Student: The target is an LRRCT domain-containing protein from Neoptera, possibly just one domain of it, and the binder is a 63-residue minibinder.

The target sequence is: MAYVGTQLTDNHIHNIEKDALHDLISLERLDLSHNALTAVQKRAFKGAPALRSLQLDNNQITCLDEGSVKGLTELEILTLNNNNITTLPRDMFAGMSRLRALRLSENPFACDCHLSWLARYLKNASRLAPYTRCHSPGQLKGQNVADLHEQEFKCSGK

The starting design is: MKYTEEERQRVIINLKLAAALATNPEHKKQLKKALKEVKSDKATDKQIDDAKELLHKHFKINL

In silico complex, binder last:
Amino acid sequence: MAYVGTQLTDNHIHNIEKDALHDLISLERLDLSHNALTAVQKRAFKGAPALRSLQLDNNQITCLDEGSVKGLTELEILTLNNNNITTLPRDMFAGMSRLRALRLSENPFACDCHLSWLARYLKNASRLAPYTRCHSPGQLKGQNVADLHEQEFKCSGK
Amino acid sequence: MKYTEEERQRVIINLKLAAALATNPEHKKQLKKALKEVKSDKATDKQIDDAKELLHKHFKINL
Repeated sequence: MAYVGTQLTDNHIHNIEKDALHDLISLERLDLSHNALTAVQKRAFKGAPALRSLQLDNNQITCLDEGSVKGLTELEILTLNNNNITTLPRDMFAGMSRLRALRLSENPFACDCHLSWLARYLKNASRLAPYTRCHSPGQLKGQNVADLHEQEFKCSGK
Repeated sequence: MKYTEEERQRVIINLKLAAALATNPEHKKQLKKALKEVKSDKATDKQIDDAKELLHKHFKINL
């Protein structure tokens, strides 16, 4: 098998049903950029554990389920830039020890207590996801998440 | 036979992905039917050709 990958860019894809990719155990590359995805559900990629490259940039994603990318331990490239993501599940990238490109720019991140883990993660991988910026709260707007201390990530009244 | 086993498997993988990701119910039905046909040991060259055209038409996939 010399190549195992698929490009599905510009296809108006709205949704990835749970378990949709079952039995794609040799799939290494999946490009879903420039579609109309609004969410990534639990187990969306469960059937494709060998993925090395997953591109989800330039969609309309607002949320990713806690289990959406669980088990993608071979992942080297993950793009989520240019979406509508306000927060990410805690420790979403744990176990992705091979990750060398992570794109999170151009998302309206709410830098509250639910996202403090991302600041900690990016400090330890400072070149991994450049230009990841807060959209809110106002005092953090425009600041690079990697440059902020976890203590700055507060929930309302906390 | 016009297609190698490797080429047939590539069509199968793309049909699985396209059927899983299609939002139009009629397109999903067409892709699932094509998948059953191409997975068969008796898949014909015409069936594989038709599947490639379907993938191109609905998803711009060029195989």

How does this design sit on the target?

Tutor: The structures are computed rather than measured, and every effect on binding is likewise a model's assessment of the predicted interface. Helix 1 of the binder supplies much of the contact. Its Asn14 hydrogen-bonds to target Thr6, its Lys16 lies against target Leu24, and its Leu17 meets target Thr6, Leu24, Leu27 and Leu30. Further along, binder Ala20 faces the target's own Ala20, binder Leu21 touches target Ile13 and Ile16, and binder Thr23, in a loop, rests on target His14.

From helix 3, binder Phe59 contacts target Leu8, Asn11 and Ile13, with a backbone hydrogen bond to Asn11. In the loop beyond, binder Lys60 hydrogen-bonds to the backbone of target Asp10, and binder Ile61 touches target Leu8.

Student: Binder Ala20 sits against target Ala20. What happens with Ala20→Tyr?

Tutor: The design ranks lower, so the start remains the baseline. The tyrosine cannot be placed with confidence, which leaves its contacts unknown. Possibly a spot where two methyl groups meet has too little room for an aromatic ring.

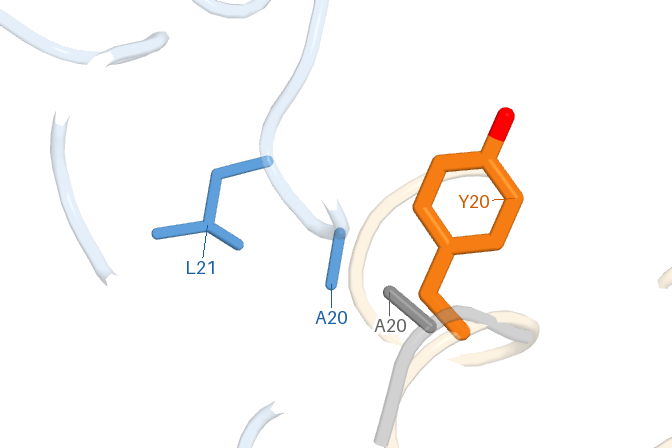
Binder Ala20→Tyr near target Ala20 and Leu21, with the old side chain gray, the new one orange and target residues blue. Here and below, any dashes link polar atoms that lie close in one sampled model; the text follows the consensus of the predictions, so the two can differ.

Student: In helix 1, binder Ile13 only grazes target Leu24. How does Ile13→Leu fare?

Tutor: Predicted binding is essentially unchanged, and the edit is not kept. Leucine settles against target Val4 and Leu24, but exchanging one hydrophobic side chain for its isomer apparently gains little.

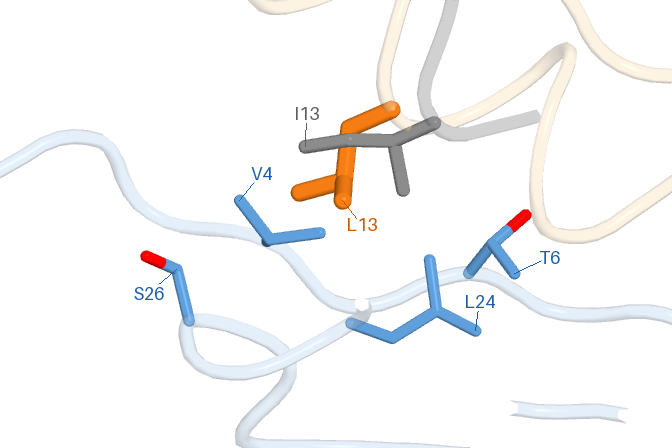
Binder Ile13→Leu with target Val4, Thr6, Leu24 and Ser26.

Student: What about Phe59→Met in helix 3, where the ring touches target Leu8, Asn11 and Ile13?

Tutor: That design ranks far higher and becomes the baseline. Methionine keeps the contact with target Leu8 and the backbone hydrogen bond to Asn11, but no longer presses against Asn11 or Ile13. A slender, flexible side chain may fit here more easily than a rigid ring, though the contacts alone don't explain so large a gain.

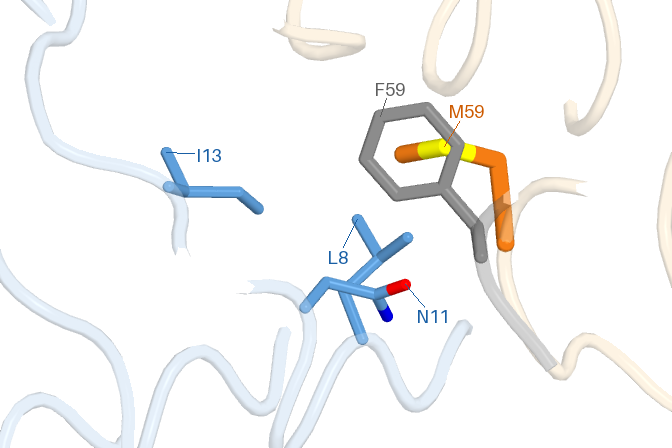
Binder Phe59→Met with target Leu8, Asn11 and Ile13.

Student: Binder Leu21, in helix 1, now lies among target Ile13, Ile16 and Leu21. What does Leu21→Trp do?

Tutor: Predicted binding is greatly reduced, so leucine stays. Tryptophan reaches target Leu8, Ile13, Ile16, Ala20, Leu30 and Leu32 and hydrogen-bonds to the backbone of Asn15, while binder Met59 gains contact with target Asn11. However, binder Lys16 loses a salt bridge to target Asp23 and its contact with Leu24, and binder Leu17 parts from target Leu30. The bulky indole probably makes room for itself by displacing the neighboring stretch of helix.

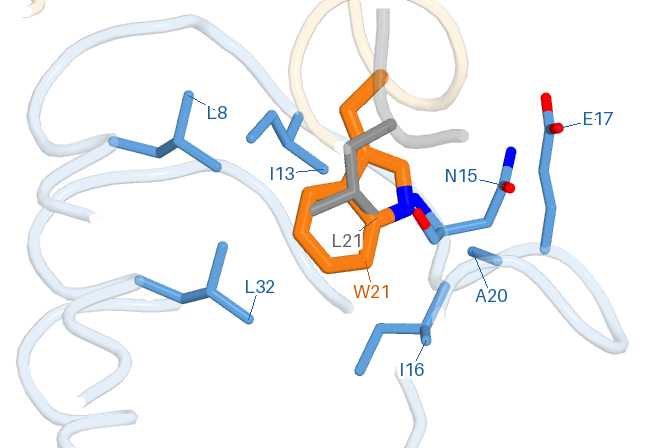
Binder Leu21→Trp with target Leu8, Ile13, Asn15, Ile16, Glu17, Ala20 and Leu32.

Student: Suppose His58→Tyr and Lys60→Ser come together. Binder His58, in helix 3, brushes target Asn11, while Lys60 has both a salt bridge to target Asp10 and a hydrogen bond to its backbone.

Tutor: The pair ranks lower and is dropped. Tyrosine still only brushes target Asn11, serine gives up Asp10 and just skims Gln7, and binder Leu21 loses touch with target Leu21. Losing the charge pairing is a plausible cause, but this design cannot separate the two edits.

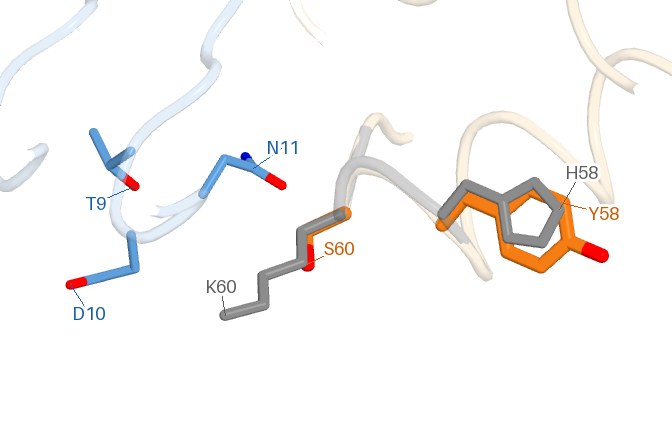
Binder His58→Tyr and Lys60→Ser with target Thr9, Asp10 and Asn11.

Student: And Leu21→Val, at the position that meets target Ile13, Ile16 and Leu21?

Tutor: Predicted binding is reduced, and the baseline stands. Valine touches target Leu8 and Ile13 but misses Ile16 and Leu21, and the salt bridge from binder Lys16 to target Asp23 disappears. Together with the tryptophan result, this suggests a hydrophobic patch that is particular about size, with valine too short and tryptophan too large.

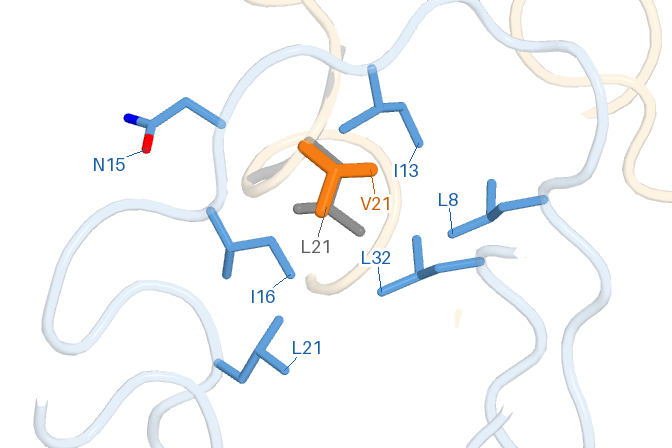
Binder Leu21→Val with target Leu8, Ile13, Asn15, Ile16, Leu21 and Leu32.

Student: In the baseline, binder Leu17 extends from helix 1 to target Thr6, Leu8, Leu24 and Leu30. Where does Leu17→Ala rank?

Tutor: It ranks higher and is carried forward. Alanine touches only target Thr6, but binder Ile13 now nestles against target Leu24 and Leu27, and binder Lys16 against target Asp23. The smaller side chain, which also favors helices, may let its neighbors settle closer to the target.

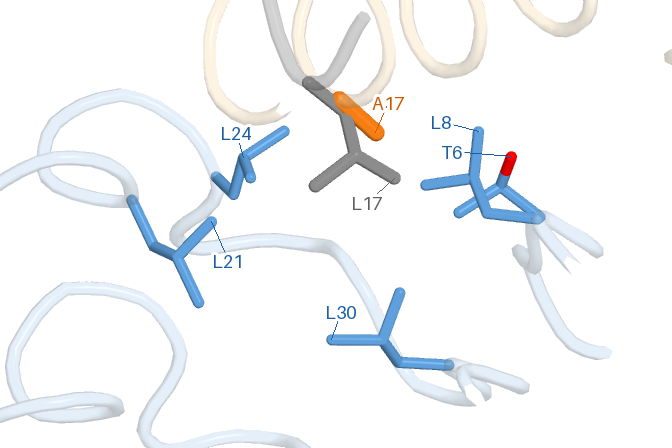
Binder Leu17→Ala with target Thr6, Leu8, Leu21, Leu24 and Leu30.

Student: Early in helix 1, binder Glu6 has a glancing contact with target Ala2. What comes of Glu6→Phe?

Tutor: The design ranks about level with the baseline, so glutamate remains. Phenylalanine finds no lasting partner on the target, and presumably lies too far out to bury its ring.

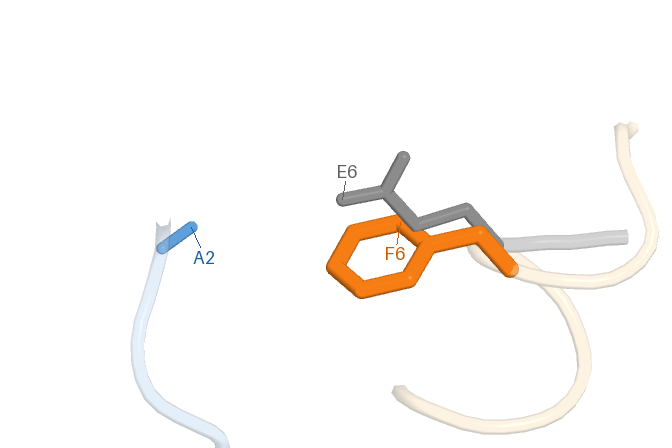
Binder Glu6→Phe with target Ala2.

Student: How about Ala18→Gly in the same helix, where the alanine just reaches target Leu8?

Tutor: Predicted binding is about the same, and alanine is retained. Glycine has no consistent contact with the target, which suggests that the methyl group contributes little to the interface.

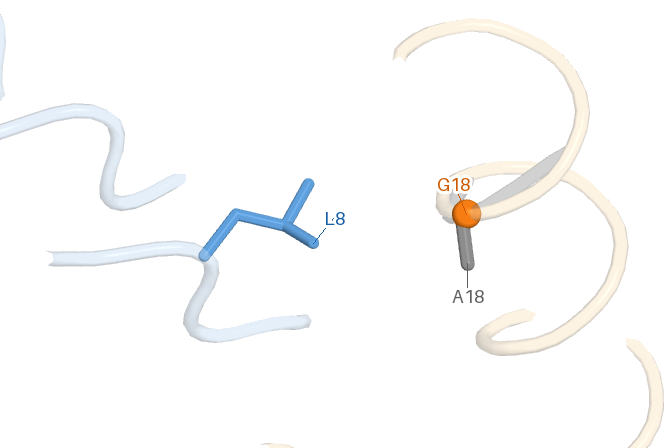
Binder Ala18→Gly with target Leu8.

Student: Binder Lys16 lies against target Asp23 and Leu24, forming a salt bridge with the aspartate. In the loop, binder Thr23 touches target Ile13 and His14. What do Lys16→His and Thr23→Gln do together?

Tutor: Predicted binding is improved, and both join the baseline. Histidine stays against target Asp23 and Leu24, trading the salt bridge for a hydrogen bond to the backbone of target His22. Glutamine keeps threonine's contacts and adds hydrogen bonds to the backbone and side chain of target His14, probably because its amide reaches farther. Either edit, or both, could account for the gain.

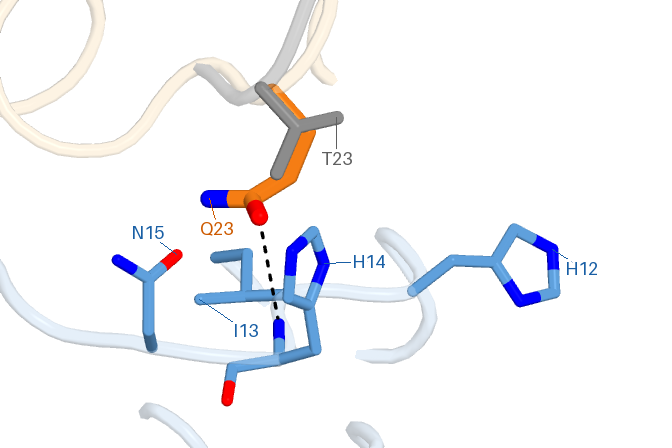
Binder Thr23→Gln with target His12, Ile13, His14 and Asn15.

Student: Binder Asn14, in helix 1, rests on target Thr6 and hydrogen-bonds to it and to the backbone of Gly5. What is the effect of Asn14→Leu?

Tutor: The design ranks far lower and is set aside. Leucine still touches target Thr6, but the hydrogen bonds are gone, and binder Ala17 loses its contact with that threonine. Leucine is close to asparagine in size, so the polar amide is likely what anchors this part of the helix to the target strand.

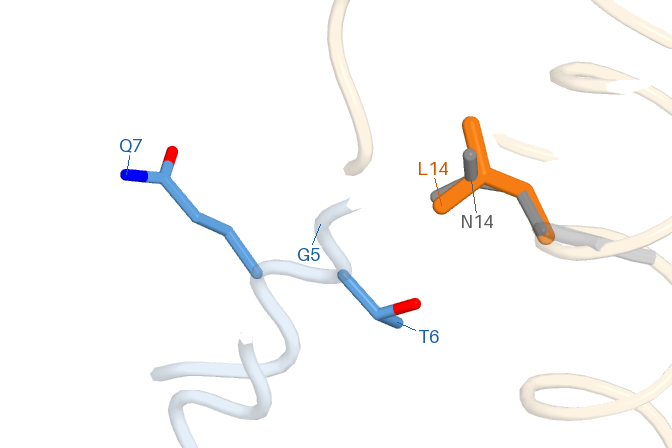
Binder Asn14→Leu with target Gly5, Thr6 and Gln7.

Student: A helical turn earlier, binder Arg10 makes faint contact with target Met1. What about Arg10→Lys?

Tutor: Predicted binding is effectively unchanged, so arginine stays. Lysine preserves the positive charge but has no stable contact with the target, and there seems to be little here to lose.

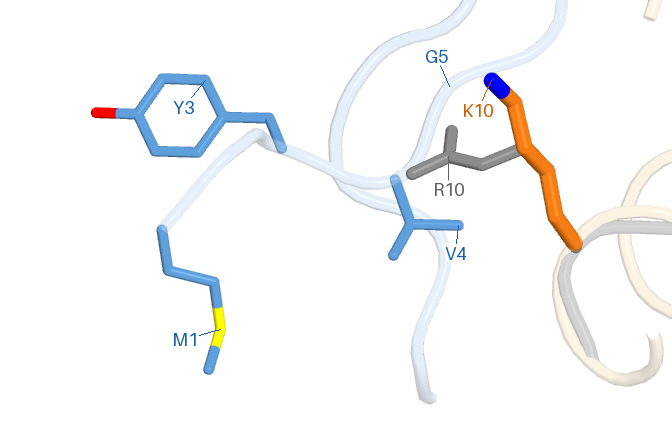
Binder Arg10→Lys with target Met1, Tyr3, Val4 and Gly5.

Student: Binder His16 sits against target Asp23 and Leu24 and bonds to the backbone of His22. How does His16→Tyr compare?

Tutor: It ranks lower, and histidine is kept. Tyrosine maintains the contacts with target Asp23 and Leu24 but lacks the hydrogen bond. A histidine ring nitrogen is probably well placed for that backbone, whereas the tyrosine hydroxyl projects too far.

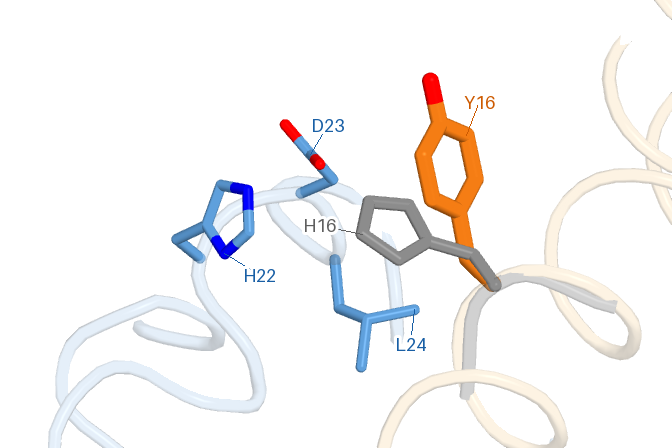
Binder His16→Tyr with target His22, Asp23 and Leu24.

Student: What happens with Lys60→Gly alone? The lysine pairs with the charge of target Asp10 and hydrogen-bonds to its backbone.

Tutor: Predicted binding is reduced, leaving the baseline as it is. Glycine makes no sustained contact with the target, and binder Gln23 also loses its bond to the backbone of target His14. This agrees with the serine-containing design and points to the hold on target Asp10, although a looser loop could contribute too.

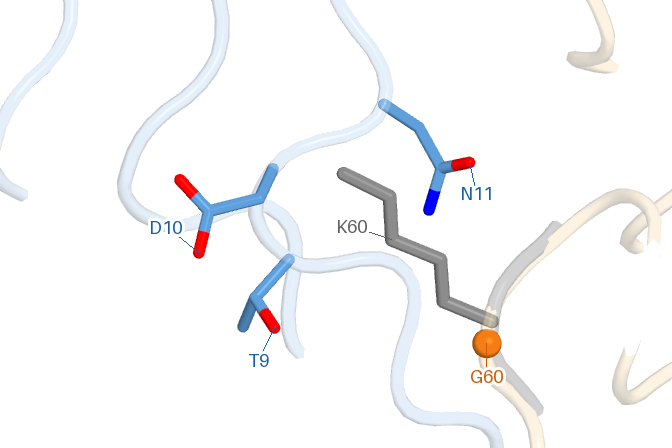
Binder Lys60→Gly with target Thr9, Asp10 and Asn11.

Student: Arg10→Glu reverses the charge of the binder residue that skims target Met1. How does that rank?

Tutor: About the same, and it is not adopted. Like lysine, glutamate finds no regular partner on the target, so charge at this position appears to matter little.

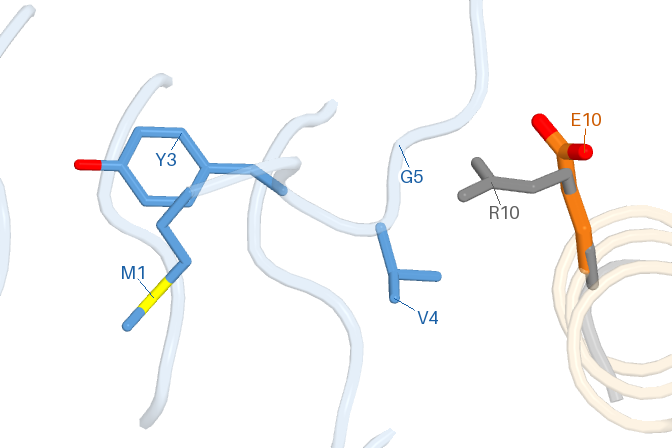
Binder Arg10→Glu with target Met1, Tyr3, Val4 and Gly5.

Student: Binder Gln23 touches target Ile13 and His14 and hydrogen-bonds to the latter. What does Gln23→Trp give?

Tutor: A design that ranks lower, so glutamine remains. Tryptophan leans on target His14 but loses the hydrogen bonds and the contact with Ile13. A rigid ring apparently cannot stand in for a flexible amide that both donates and accepts hydrogen bonds.

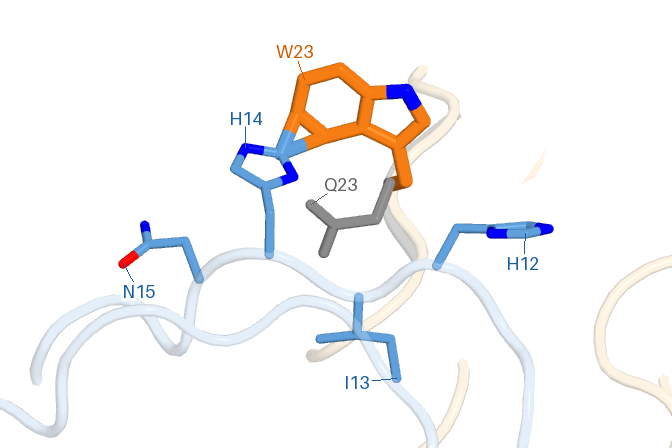
Binder Gln23→Trp with target His12, Ile13, His14 and Asn15.

Student: Which design is best overall?

Tutor: The one carrying Phe59→Met, Leu17→Ala, Lys16→His and Thr23→Gln. It ranks far higher than the start, and its interface is predicted with confidence.

Its sequence is: MKYTEEERQRVIINLHAAAALAQNPEHKKQLKKALKEVKSDKATDKQIDDAKELLHKHMKINL

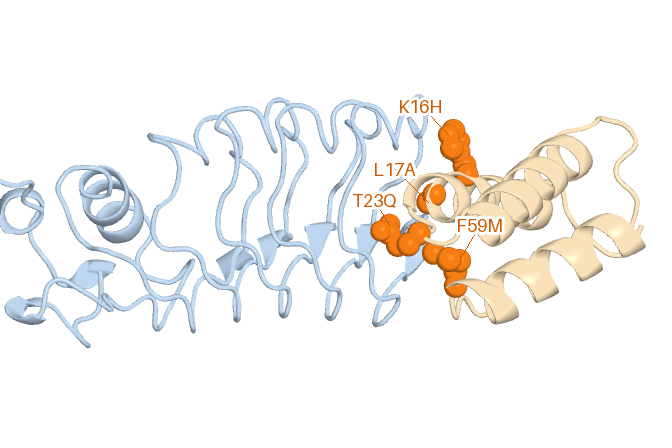
The whole final complex, with the target pale blue, the binder pale orange and side chains that differ from the start as orange spheres.

Student: So what does this target want from a binder?

Tutor: The predictions favor modestly sized hydrophobic side chains surrounded by well-placed polar ones. Binder Leu21 fits against target Leu8, Ile16 and Leu21, while binder Met59 and Ile61 also cover Leu8, with methionine much preferred to phenylalanine at 59. Alanine suits binder positions 17 and 20, and binder Ile13 lies against target Val4, Ser26 and Leu27.

Among polar residues, they favor an amide at binder 14 for target Gly5 and Thr6, and lysine at binder 60 for target Asp10. They also favor binder His16 with Gln23, bonding to target His22 and His14 respectively.

They disfavor large aromatics at binder 20, 21 and 23, valine at 21, tyrosine at 16, and giving up the polar bonds at 14 or 60. The edits at binder 6, 10 and 18 make little difference. Overall, predicted binding tends to be best when a side chain fits without costing its neighbors their contacts.